Biochemist: The target is the bacterial plasmid maintenance system killer protein: MIQTFADGATRRLFEDDRRRGFRGLDYERALMLLDALDAATSLAALRSLQATRLHALKGPHKGRWAMTVNARWRISFRFRAGNAGEVRIEDYHKG

The starting antibody Fv is: VH: EVTLKESGPALVKPTQTLTLTCTFSGFLFSTVRYGLGWIRQPPGKALEWLANIRSNDNKNYNPSLKNRLTISKDTSKNQVVLTMTNMDPVDTATYYCARSDHIKESVWGQGTMVTVSS VL: DIQMTQSPSSLSASVGDRVTITCLASEDIIIFLAWYQQKPGKAPKLLIYAAYSLQSGVPSRFSGSGSGTDYTLTISSLQPEDFATYYCQQQTLSSSTFGGGTKVEIK

Co-folded model of the target and the binder:
């Protein structure tokens, strides 16, 4: 389950469907990926879903995972014991 | 318990407007991300999705029927309403109200048969 | 609009047969696909949600698989009560569409 968000824009999108702050985001895919993350009971279950394009982040973001939304945007998060935290929609180019 | 019930006319004349009401109970509309929707099935034919409405008033329509459909909600009455204009005999079908949730079981009404004939 | 192409449109099978029904989505629907069984004069009955999750009270001979655009319903050993029409349904936040149905008949 999603327990916490890293920013307010991501939280408002997930909780309220407020589609603001993410220029060029595929909002429908982002919401569906967030729903898949909220439903996930393990990281392995989420990884088995090829459509998520789940991958581990490296360098300064080590310990986080990401799902690809589109060319510009990804959803990054920490995952522990069936729970997702610090969930954030972020721009790849911002790094 | 969660229930959905469709109500409306059993018979409509061609060119008339159909109004269907879905009355729900056993849940708060605000707790359903994917909202309530309408599906129809002509006799002996496939299921066809028509429209949905979410608690934030986001509305979506079948693109092939969008200029004929209007969906609305009255949460004080636990109702969702579908209006379909310019009815034709090909629109004869059983109409279902459904609560859909992609990560939980769907709940369907019993359906209501609507016949369009002169 | 997401189109669902369901195949075959009909099939004949005997009790005990393994039956496979496929749905192809025109776009990536992740896993947000449901399978329904419908018998004449009845509302559709949910079998599987989220592509592979079995609805409560549904026999374990029913299973779902797939991801992305390709999805499959399998009945491992067909029973007399399984002769029905089966539908897939995709469900996104902006639309829902059904496959054309598959009628499973006695051979």
């Amino acid at each position: 389950m999603i327990q916490t968000f890293a920013d307010g824009a991501t939280r408002r999108l997930f909780e309220d469907d407020r589609r603001r702050g993410f220029r060029g985001l595929d909002y429908e895919r982002a919401l569906m990926l967030l729903d898949a993350l909220d439903a996930a009971t393990s990281l392995a279950a989420l990884r088995s879903l090829q459509a998520t394009r789940l991958h581990a982040l490296k360098g300064p973001h080590k310990g986080r995972w990401a799902m690809t939304v589109n060319a510009r945007w990804r959803i990054s998060f920490r995952f522990r014991a069936g729970n997702a935290g610090e969930v954030r929609i972020e721009d790849y180019h911002k790094g | 318990e969660v229930t959905l019930k469709e109500s409306g006319p059993a018979l409509v004349k061609p060119t008339q407007t159909l109004t269907l009401t879905c009355t729900f109970s056993g849940f708060l509309f605000s707790t359903v991300r994917y909202g309530l929707g309408w599906i129809r099935q002509p006799p002996g034919k496939a299921l066809e999705w028509l429209a949905n409405i979410r608690s934030n008033d986001n509305k979506n329509y079948n693109p092939s029927l969008k200029n004929r459909l209007t969906i609305s909600k009255d949460t004080s009455k636990n109702q969702v309403v579908l209006t379909m204009t310019n009815m034709d005999p090909v629109d004869t079908a059983t109409y279902y109200c459904a609560r859909s949730d992609h990560i939980k079981e769907s709940v369907w009404g019993q359906g209501t048969m609507v016949t369009v004939s002169s | 609009d997401i189109q669902m192409t369901q195949s075959p449109s009909s099939l004949s099978a005997s009790v005990g047969d393994r039956v496979t029904i496929t749905c192809l989505a025109s776009e990536d629907i992740i896993i947000f696909l449901a399978w329904y069984q419908q018998k004449p004069g009845k509302a559709p009955k949910l079998l599987i949600y989220a592509a592979y999750s079995l609805q409560s009270g549904v026999p374990s001979r029913f299973s779902g698989s797939g991801s992305g655009t390709d999805y499959t319903l399998t009945i491992s050993s067909l029973q007399p009560e399984d002769f029905a029409t089966y539908y897939c349904q995709q469900q996104t936040l902006s639309s829902s569409t059904f496959g054309g149905g598959t009628k499973v008949e006695i051979k």

Structural biologist: Every structure and binding outcome here comes from computation rather than experiment.

Biochemist: Numbering sequentially along each chain, trial 1 is light L93Y + light S94H. What happens?

Structural biologist: Both positions lie in CDR-L3, with unknown contacts because the starting design cannot be placed reliably on the target. The pair is predicted to be harmful. Placement stays uncertain with the two rings, so no contact explains the loss.

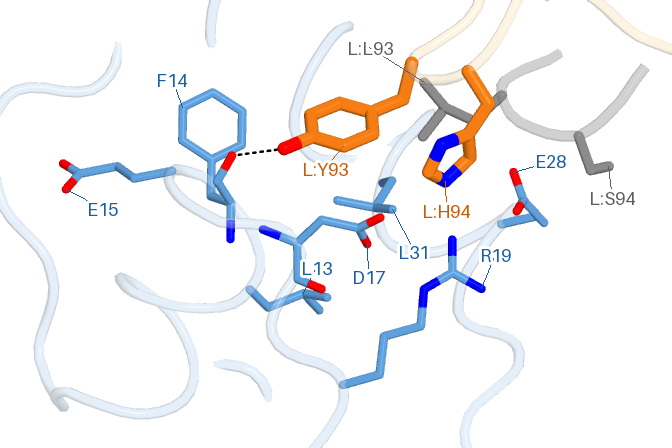
Light L93Y + light S94H near target Asp17 and Glu28, with old side chains gray, new ones orange and target residues blue. The close-ups each come from a single predicted structure, whose polar contacts are dashed; a bond that most other predictions lack is treated as absent in the text.

Biochemist: Trial 2 combines heavy R33Q + light I30L + light Y52H.

Structural biologist: These remove a charge in CDR-H1, shift a branch in CDR-L1 and shrink a ring in CDR-L2, all with unknown partners. Together they are expected to hurt. No dependable interface emerges, and I cannot apportion blame.

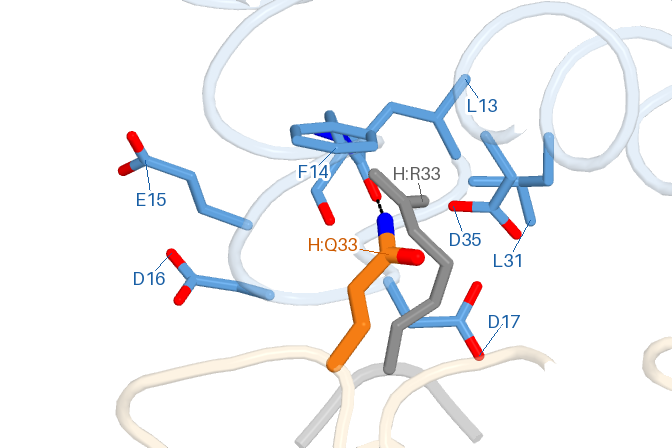
Heavy R33Q near target Phe14, Glu15 and Asp35, with the old binder laid onto the new pose.

Biochemist: What about heavy K104H in trial 3?

Structural biologist: This CDR-H3 lysine has no assignable contacts. Histidine is predicted to be harmless but no better, and it holds no target residue consistently. The starting design remains the running best.

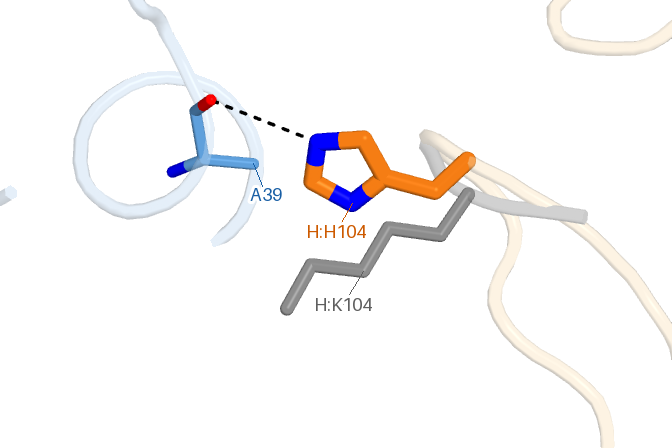
Heavy K104H near target Ala39, with the old binder laid onto the new pose.

Biochemist: Trial 4 is heavy R33Y.

Structural biologist: A neutral aromatic replaces the CDR-H1 arginine, whose partners are unresolved. That is expected to hurt, though the modelled complex is too uncertain to say why.

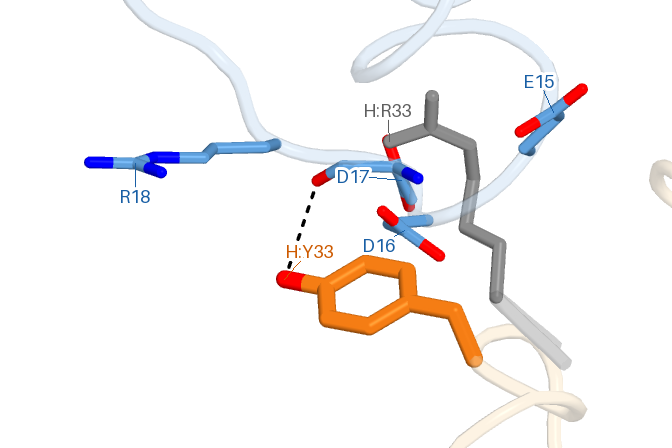
Heavy R33Y near target Glu15, Asp16 and Asp17, with the old binder laid onto the new pose.

Biochemist: And heavy R54W in trial 5?

Structural biologist: This CDR-H2 arginine also lacks established contacts. Trading its charge for a bulky indole is predicted to be harmful, again without a trustworthy structure to interpret.

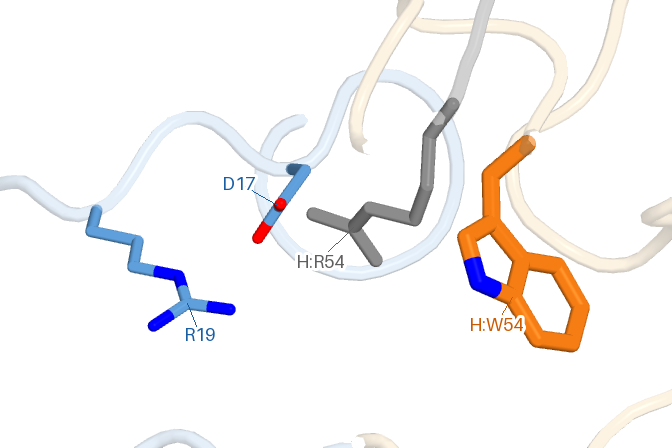
Heavy R54W near target Asp17 and Arg19.

Biochemist: Trial 6 pairs heavy R54Y + light S94Y.

Structural biologist: Tyrosines replace that arginine and the CDR-L3 serine, neither with known partners. The combination is expected to hurt. Tyrosine is common in antibody interfaces, but these two leave the binding mode unsettled.

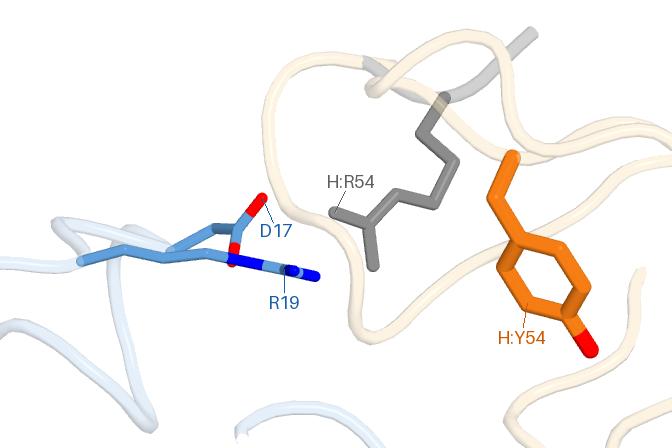
Heavy R54Y near target Asp17 and Arg19.

Biochemist: What does heavy R33E do in trial 7?

Structural biologist: It reverses the charge of the CDR-H1 arginine, whose contacts remain unknown, and is predicted to be harmful. The geometry is still unclear, but since tyrosine also loses here, I suspect the positive charge matters.

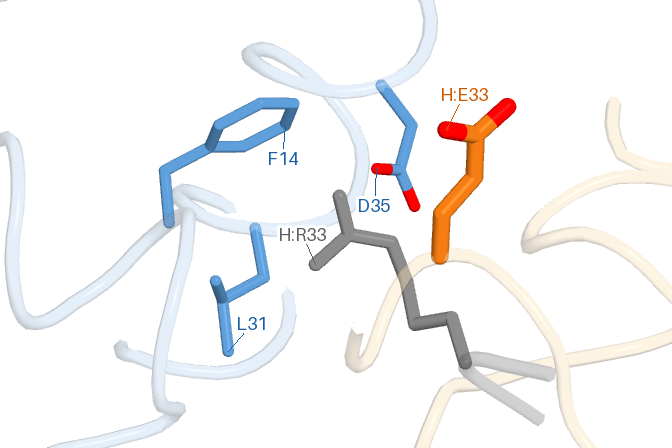
Heavy R33E near target Phe14, Leu31 and Asp35.

Biochemist: Trial 8 is heavy H102S.

Structural biologist: A CDR-H3 histidine with undefined contacts becomes a small serine. This is predicted to be helpful and becomes the running best. The serine has no persistent target contact at this stage, so perhaps removing bulk lets the loop settle.

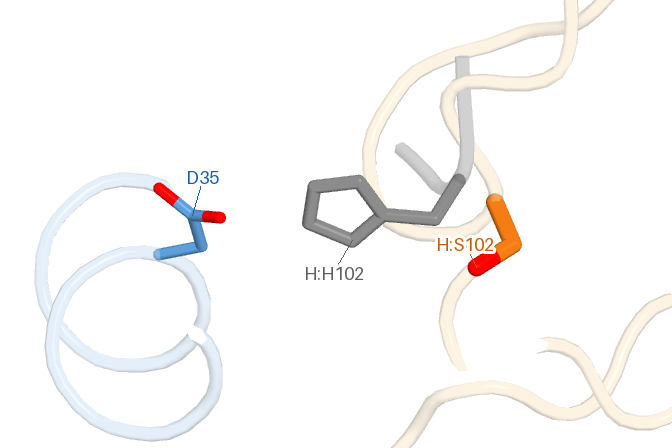
Heavy H102S near target Asp35.

Biochemist: How does trial 9, light I30L + light F32H, fare?

Structural biologist: In CDR-L1, light Ile30 rests against target Met32, Leu33 and Ala51, and light Phe32 against target Met32. The pair is expected to help and is carried forward.

Light Leu30 now meets target Met32, Leu33, Ala36 and Leu49. Light His32 keeps the methionine contact and hydrogen-bonds to target Asp35. Elsewhere, heavy Arg54 switches its salt bridge from target Glu28 to Asp17, heavy Arg33 stops packing against target Asp35, and light Leu93 leaves target Glu28. Histidine plausibly suits a boundary between nonpolar and acidic surface, although neither replacement is isolated.

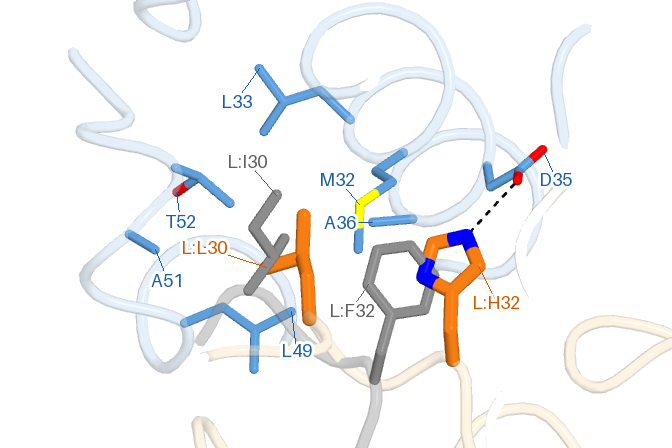
Light I30L + light F32H near target Met32, Leu33, Asp35 and Leu49.

Biochemist: Trial 10 is light I31L, between those two.

Structural biologist: Light Ile31 lies against target Ala36 and Leu49. Leucine is predicted to be very harmful, and the antibody loses its defined placement. The two are isomers, so I infer that branching close to the backbone matters for fit or loop shape.

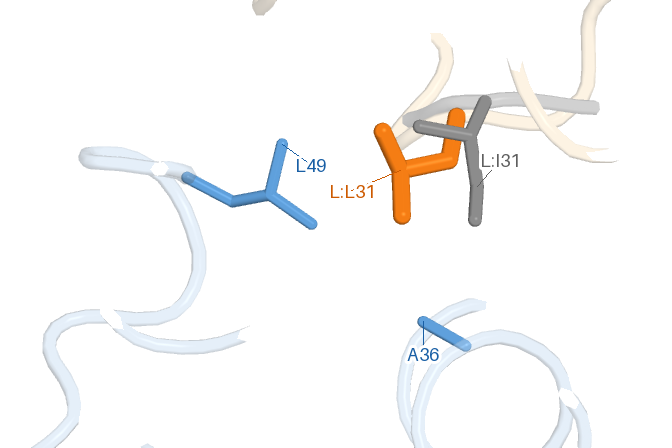
Light I31L near target Ala36 and Leu49.

Biochemist: What about light T92E in trial 11?

Structural biologist: This CDR-L3 threonine leans on target Met32. Glutamate is expected to hurt badly, leaving no reliable arrangement. A longer, negative side chain probably sits poorly beside that methionine and near target Glu28.

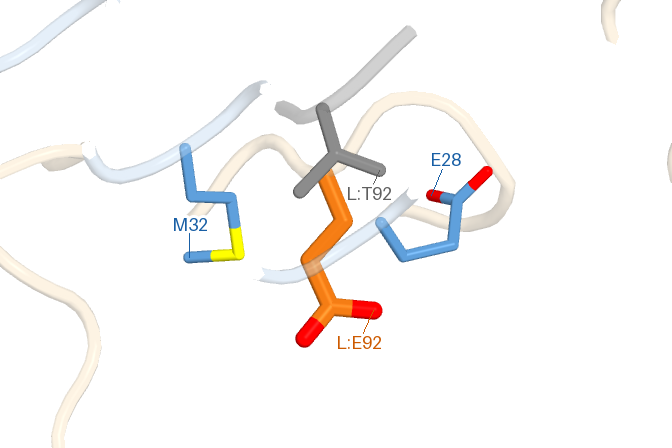
Light T92E near target Glu28 and Met32.

Biochemist: Trial 12 brings heavy L28T + heavy K104H.

Structural biologist: Heavy Leu28 in CDR-H1 has no lasting target contact, while heavy Lys104 forms a salt bridge with target Asp38. The pair is predicted to be helpful, and both are kept. Heavy Thr28 also lacks a partner, and heavy His104 only grazes target Asp38 and Ala39, so the contacts do not explain the gain. The histidine alone is neutral in trial 3, suggesting that the threonine or the changed background matters.

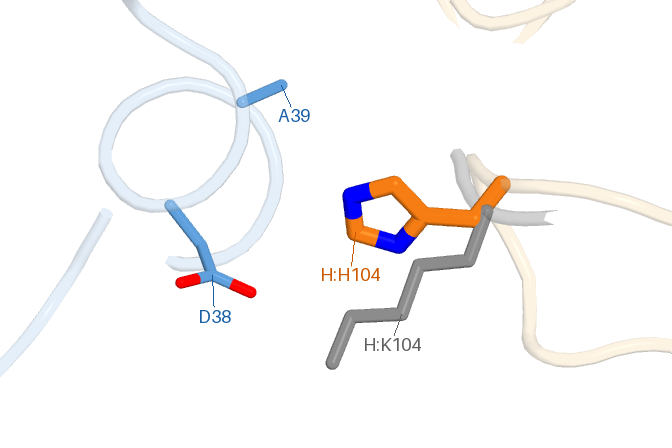
Heavy K104H near target Asp38 and Ala39.

Biochemist: And trial 13, light L30F + light Y52F + light S94G?

Structural biologist: Light Leu30 nestles among target Met32, Leu33, Ala36 and Leu49. Light Tyr52 brushes target Leu49, and light Ser94 just reaches target Glu28. The set is predicted to be strongly harmful, and the complex becomes ill defined. Phenylalanine may crowd the leucine's patch, or glycine may loosen CDR-L3, but their effects cannot be separated.

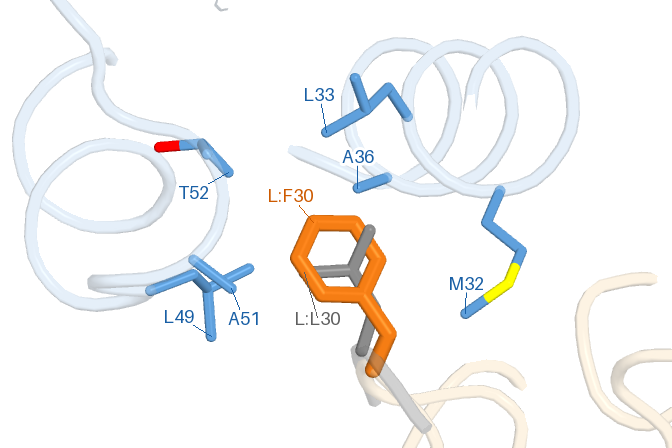
Light L30F near target Met32, Leu33, Ala36 and Leu49.

Biochemist: Trial 14 is heavy Y34E + heavy H104K + light H32F.

Structural biologist: Heavy Tyr34 in CDR-H1 has no regular target partner, heavy His104 skims target Asp38 and Ala39, and light His32 touches target Met32 while hydrogen-bonding to Asp35. These replacements are expected to hurt greatly, and the new contacts are unresolved. Phenylalanine cannot supply that hydrogen bond, and glutamate adds negative charge against an acidic site, so either may contribute.

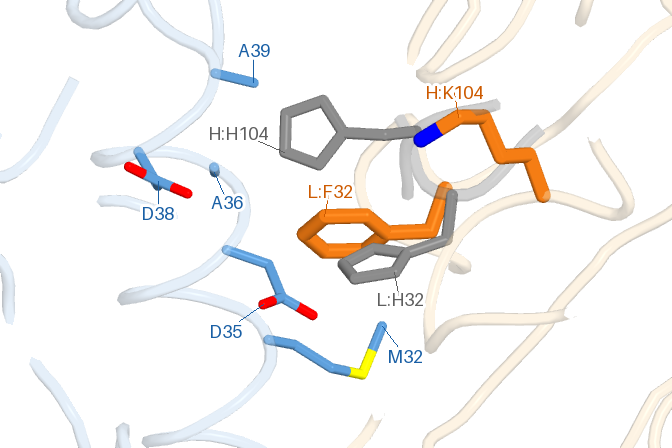
Light H32F + heavy H104K near target Met32, Asp35 and Asp38, with the variant laid onto the earlier design's pose.

Biochemist: What does heavy S30N do in trial 15?

Structural biologist: This CDR-H1 serine makes no sustained contact with the target. Asparagine is expected to help and joins the running best. It makes none either, but heavy His104 now hydrogen-bonds to target Asp38 and rests on Ala39. Any benefit therefore looks indirect, perhaps through a shift in how the antibody sits.

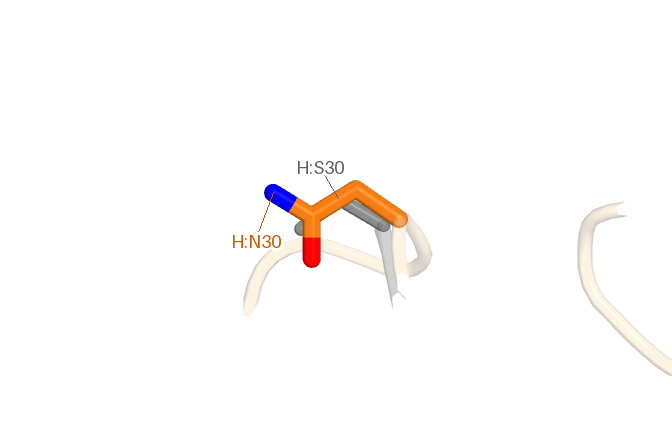
Heavy S30N, with no target residue close enough to be drawn.

Biochemist: Trial 16 combines heavy V32A + heavy G35Y + heavy R54G.

Structural biologist: In CDR-H1, heavy Val32 touches target Asp16, and heavy Gly35 has no stable partner. Heavy Arg54 forms a salt bridge with target Asp17 but lies near the like charge of target Arg19. The trio is predicted to be helpful and is carried forward.

Heavy Tyr35 now hydrogen-bonds to target Asp17, heavy Ala32 lightly touches target Glu15 and Asp16, and heavy Gly54 has no consistent contact. Heavy Arg33 gains a backbone-to-backbone hydrogen bond with target Glu15. Light Thr92 and Leu93 pick up packing against target Met32 and Asp17 respectively, while heavy His104 loses target Ala39 and light Ile31 loses target Ala36. Possibly tyrosine takes over the aspartate without arginine's repulsion, while the smaller residues let the backbones approach. The credit belongs to the set.

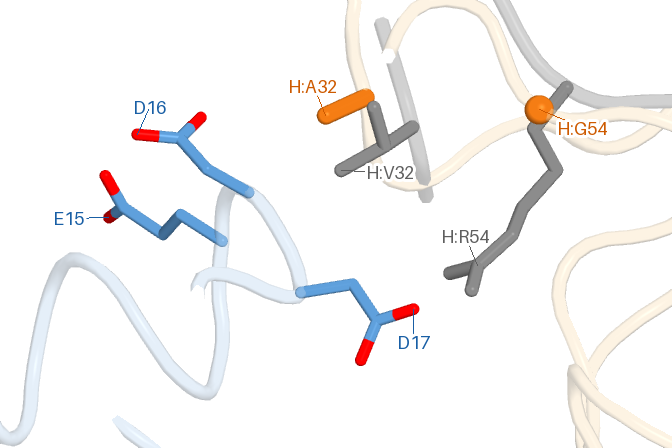
Heavy V32A + heavy R54G near target Glu15, Asp16 and Asp17.

Biochemist: How about heavy A32K + light L30F in trial 17?

Structural biologist: Heavy Ala32 grazes target Glu15 and Asp16, and light Leu30 now lies against target Met32, Leu33 and Ala51. The pair is expected to hurt severely, leaving no credible placement. Lysine might seem suited to those acids, but either larger residue could crowd the interface. Light Phe30 also appears in trial 13, which makes it a suspect, though never tested alone.

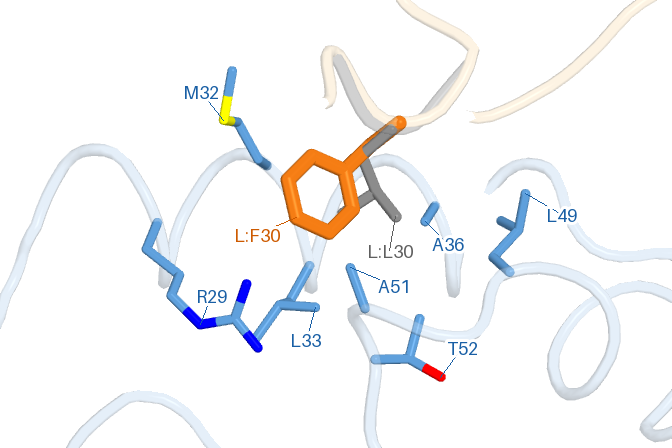
Light L30F near target Met32, Leu33 and Ala51.

Biochemist: Trial 18 is heavy R33K + heavy Y35F.

Structural biologist: Heavy Arg33 packs against target Phe14 and Glu15, hydrogen-bonds to the backbone of both, and forms a salt bridge with target Asp35. Heavy Tyr35 hydrogen-bonds to target Asp17. These conservative replacements are predicted to be very harmful, and the interface is no longer well defined. Lysine keeps the charge but lacks arginine's branched array of donors, and phenylalanine lacks the hydroxyl, so lost hydrogen bonds at either position are a likely cause.

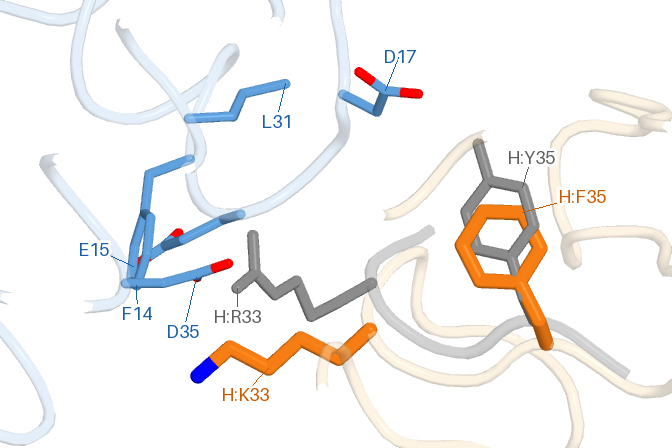
Heavy R33K + heavy Y35F near target Phe14, Glu15, Asp17 and Asp35.

Biochemist: Which design is best overall?

Structural biologist: The one from trial 16, which is predicted to bind far better than the start, through a well-defined interface. It carries heavy L28T + S30N + V32A + G35Y + R54G + H102S + K104H and light I30L + F32H.

Its sequence is: VH: EVTLKESGPALVKPTQTLTLTCTFSGFTFNTARYYLGWIRQPPGKALEWLANIGSNDNKNYNPSLKNRLTISKDTSKNQVVLTMTNMDPVDTATYYCARSDSIHESVWGQGTMVTVSS VL: DIQMTQSPSSLSASVGDRVTITCLASEDILIHLAWYQQKPGKAPKLLIYAAYSLQSGVPSRFSGSGSGTDYTLTISSLQPEDFATYYCQQQTLSSSTFGGGTKVEIK

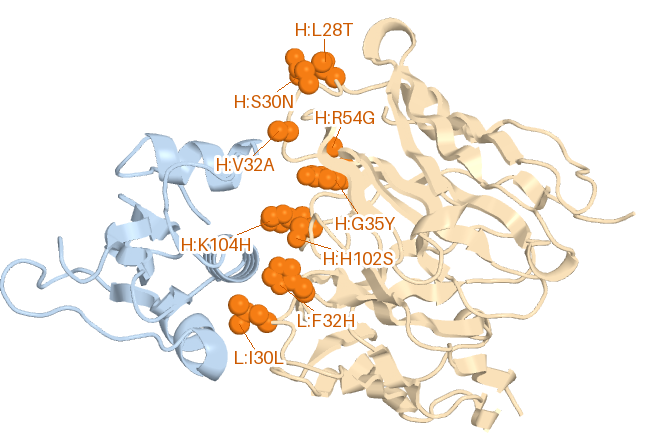
The whole final complex, with the target pale blue, the binder pale orange and side chains that differ from the start as orange spheres.

Biochemist: What does this target want from a binder?

Structural biologist: The predictions favor hydrogen-bond donors facing its acids. Target Asp35 is the hub, engaging heavy Arg33, heavy Ser102 and light His32, with heavy Ile103 packed alongside. That arginine also holds the target backbone at Phe14 and Glu15. Target Asp17 takes hydrogen bonds from heavy Tyr35 and Asn58 and packing from light Leu93. Target Asp38 pairs with heavy His104, and target Glu28 with light Ser94. An acid need not have a positive partner, since two favored combinations give up salt bridges.

For the nonpolar patch at target Met32, Leu33, Leu49 and Ala51, they favor modest, branched side chains: light Leu30, Ile31 and Thr92. Small residues at heavy 32, 54 and 102 also suit the models, though only the last is tested alone.

They disfavor replacing heavy Arg33, moving the branch at light 31 and putting glutamate at light 92. On the weaker evidence of combined replacements, they also argue against phenylalanine at light 30, light 32 or heavy 35.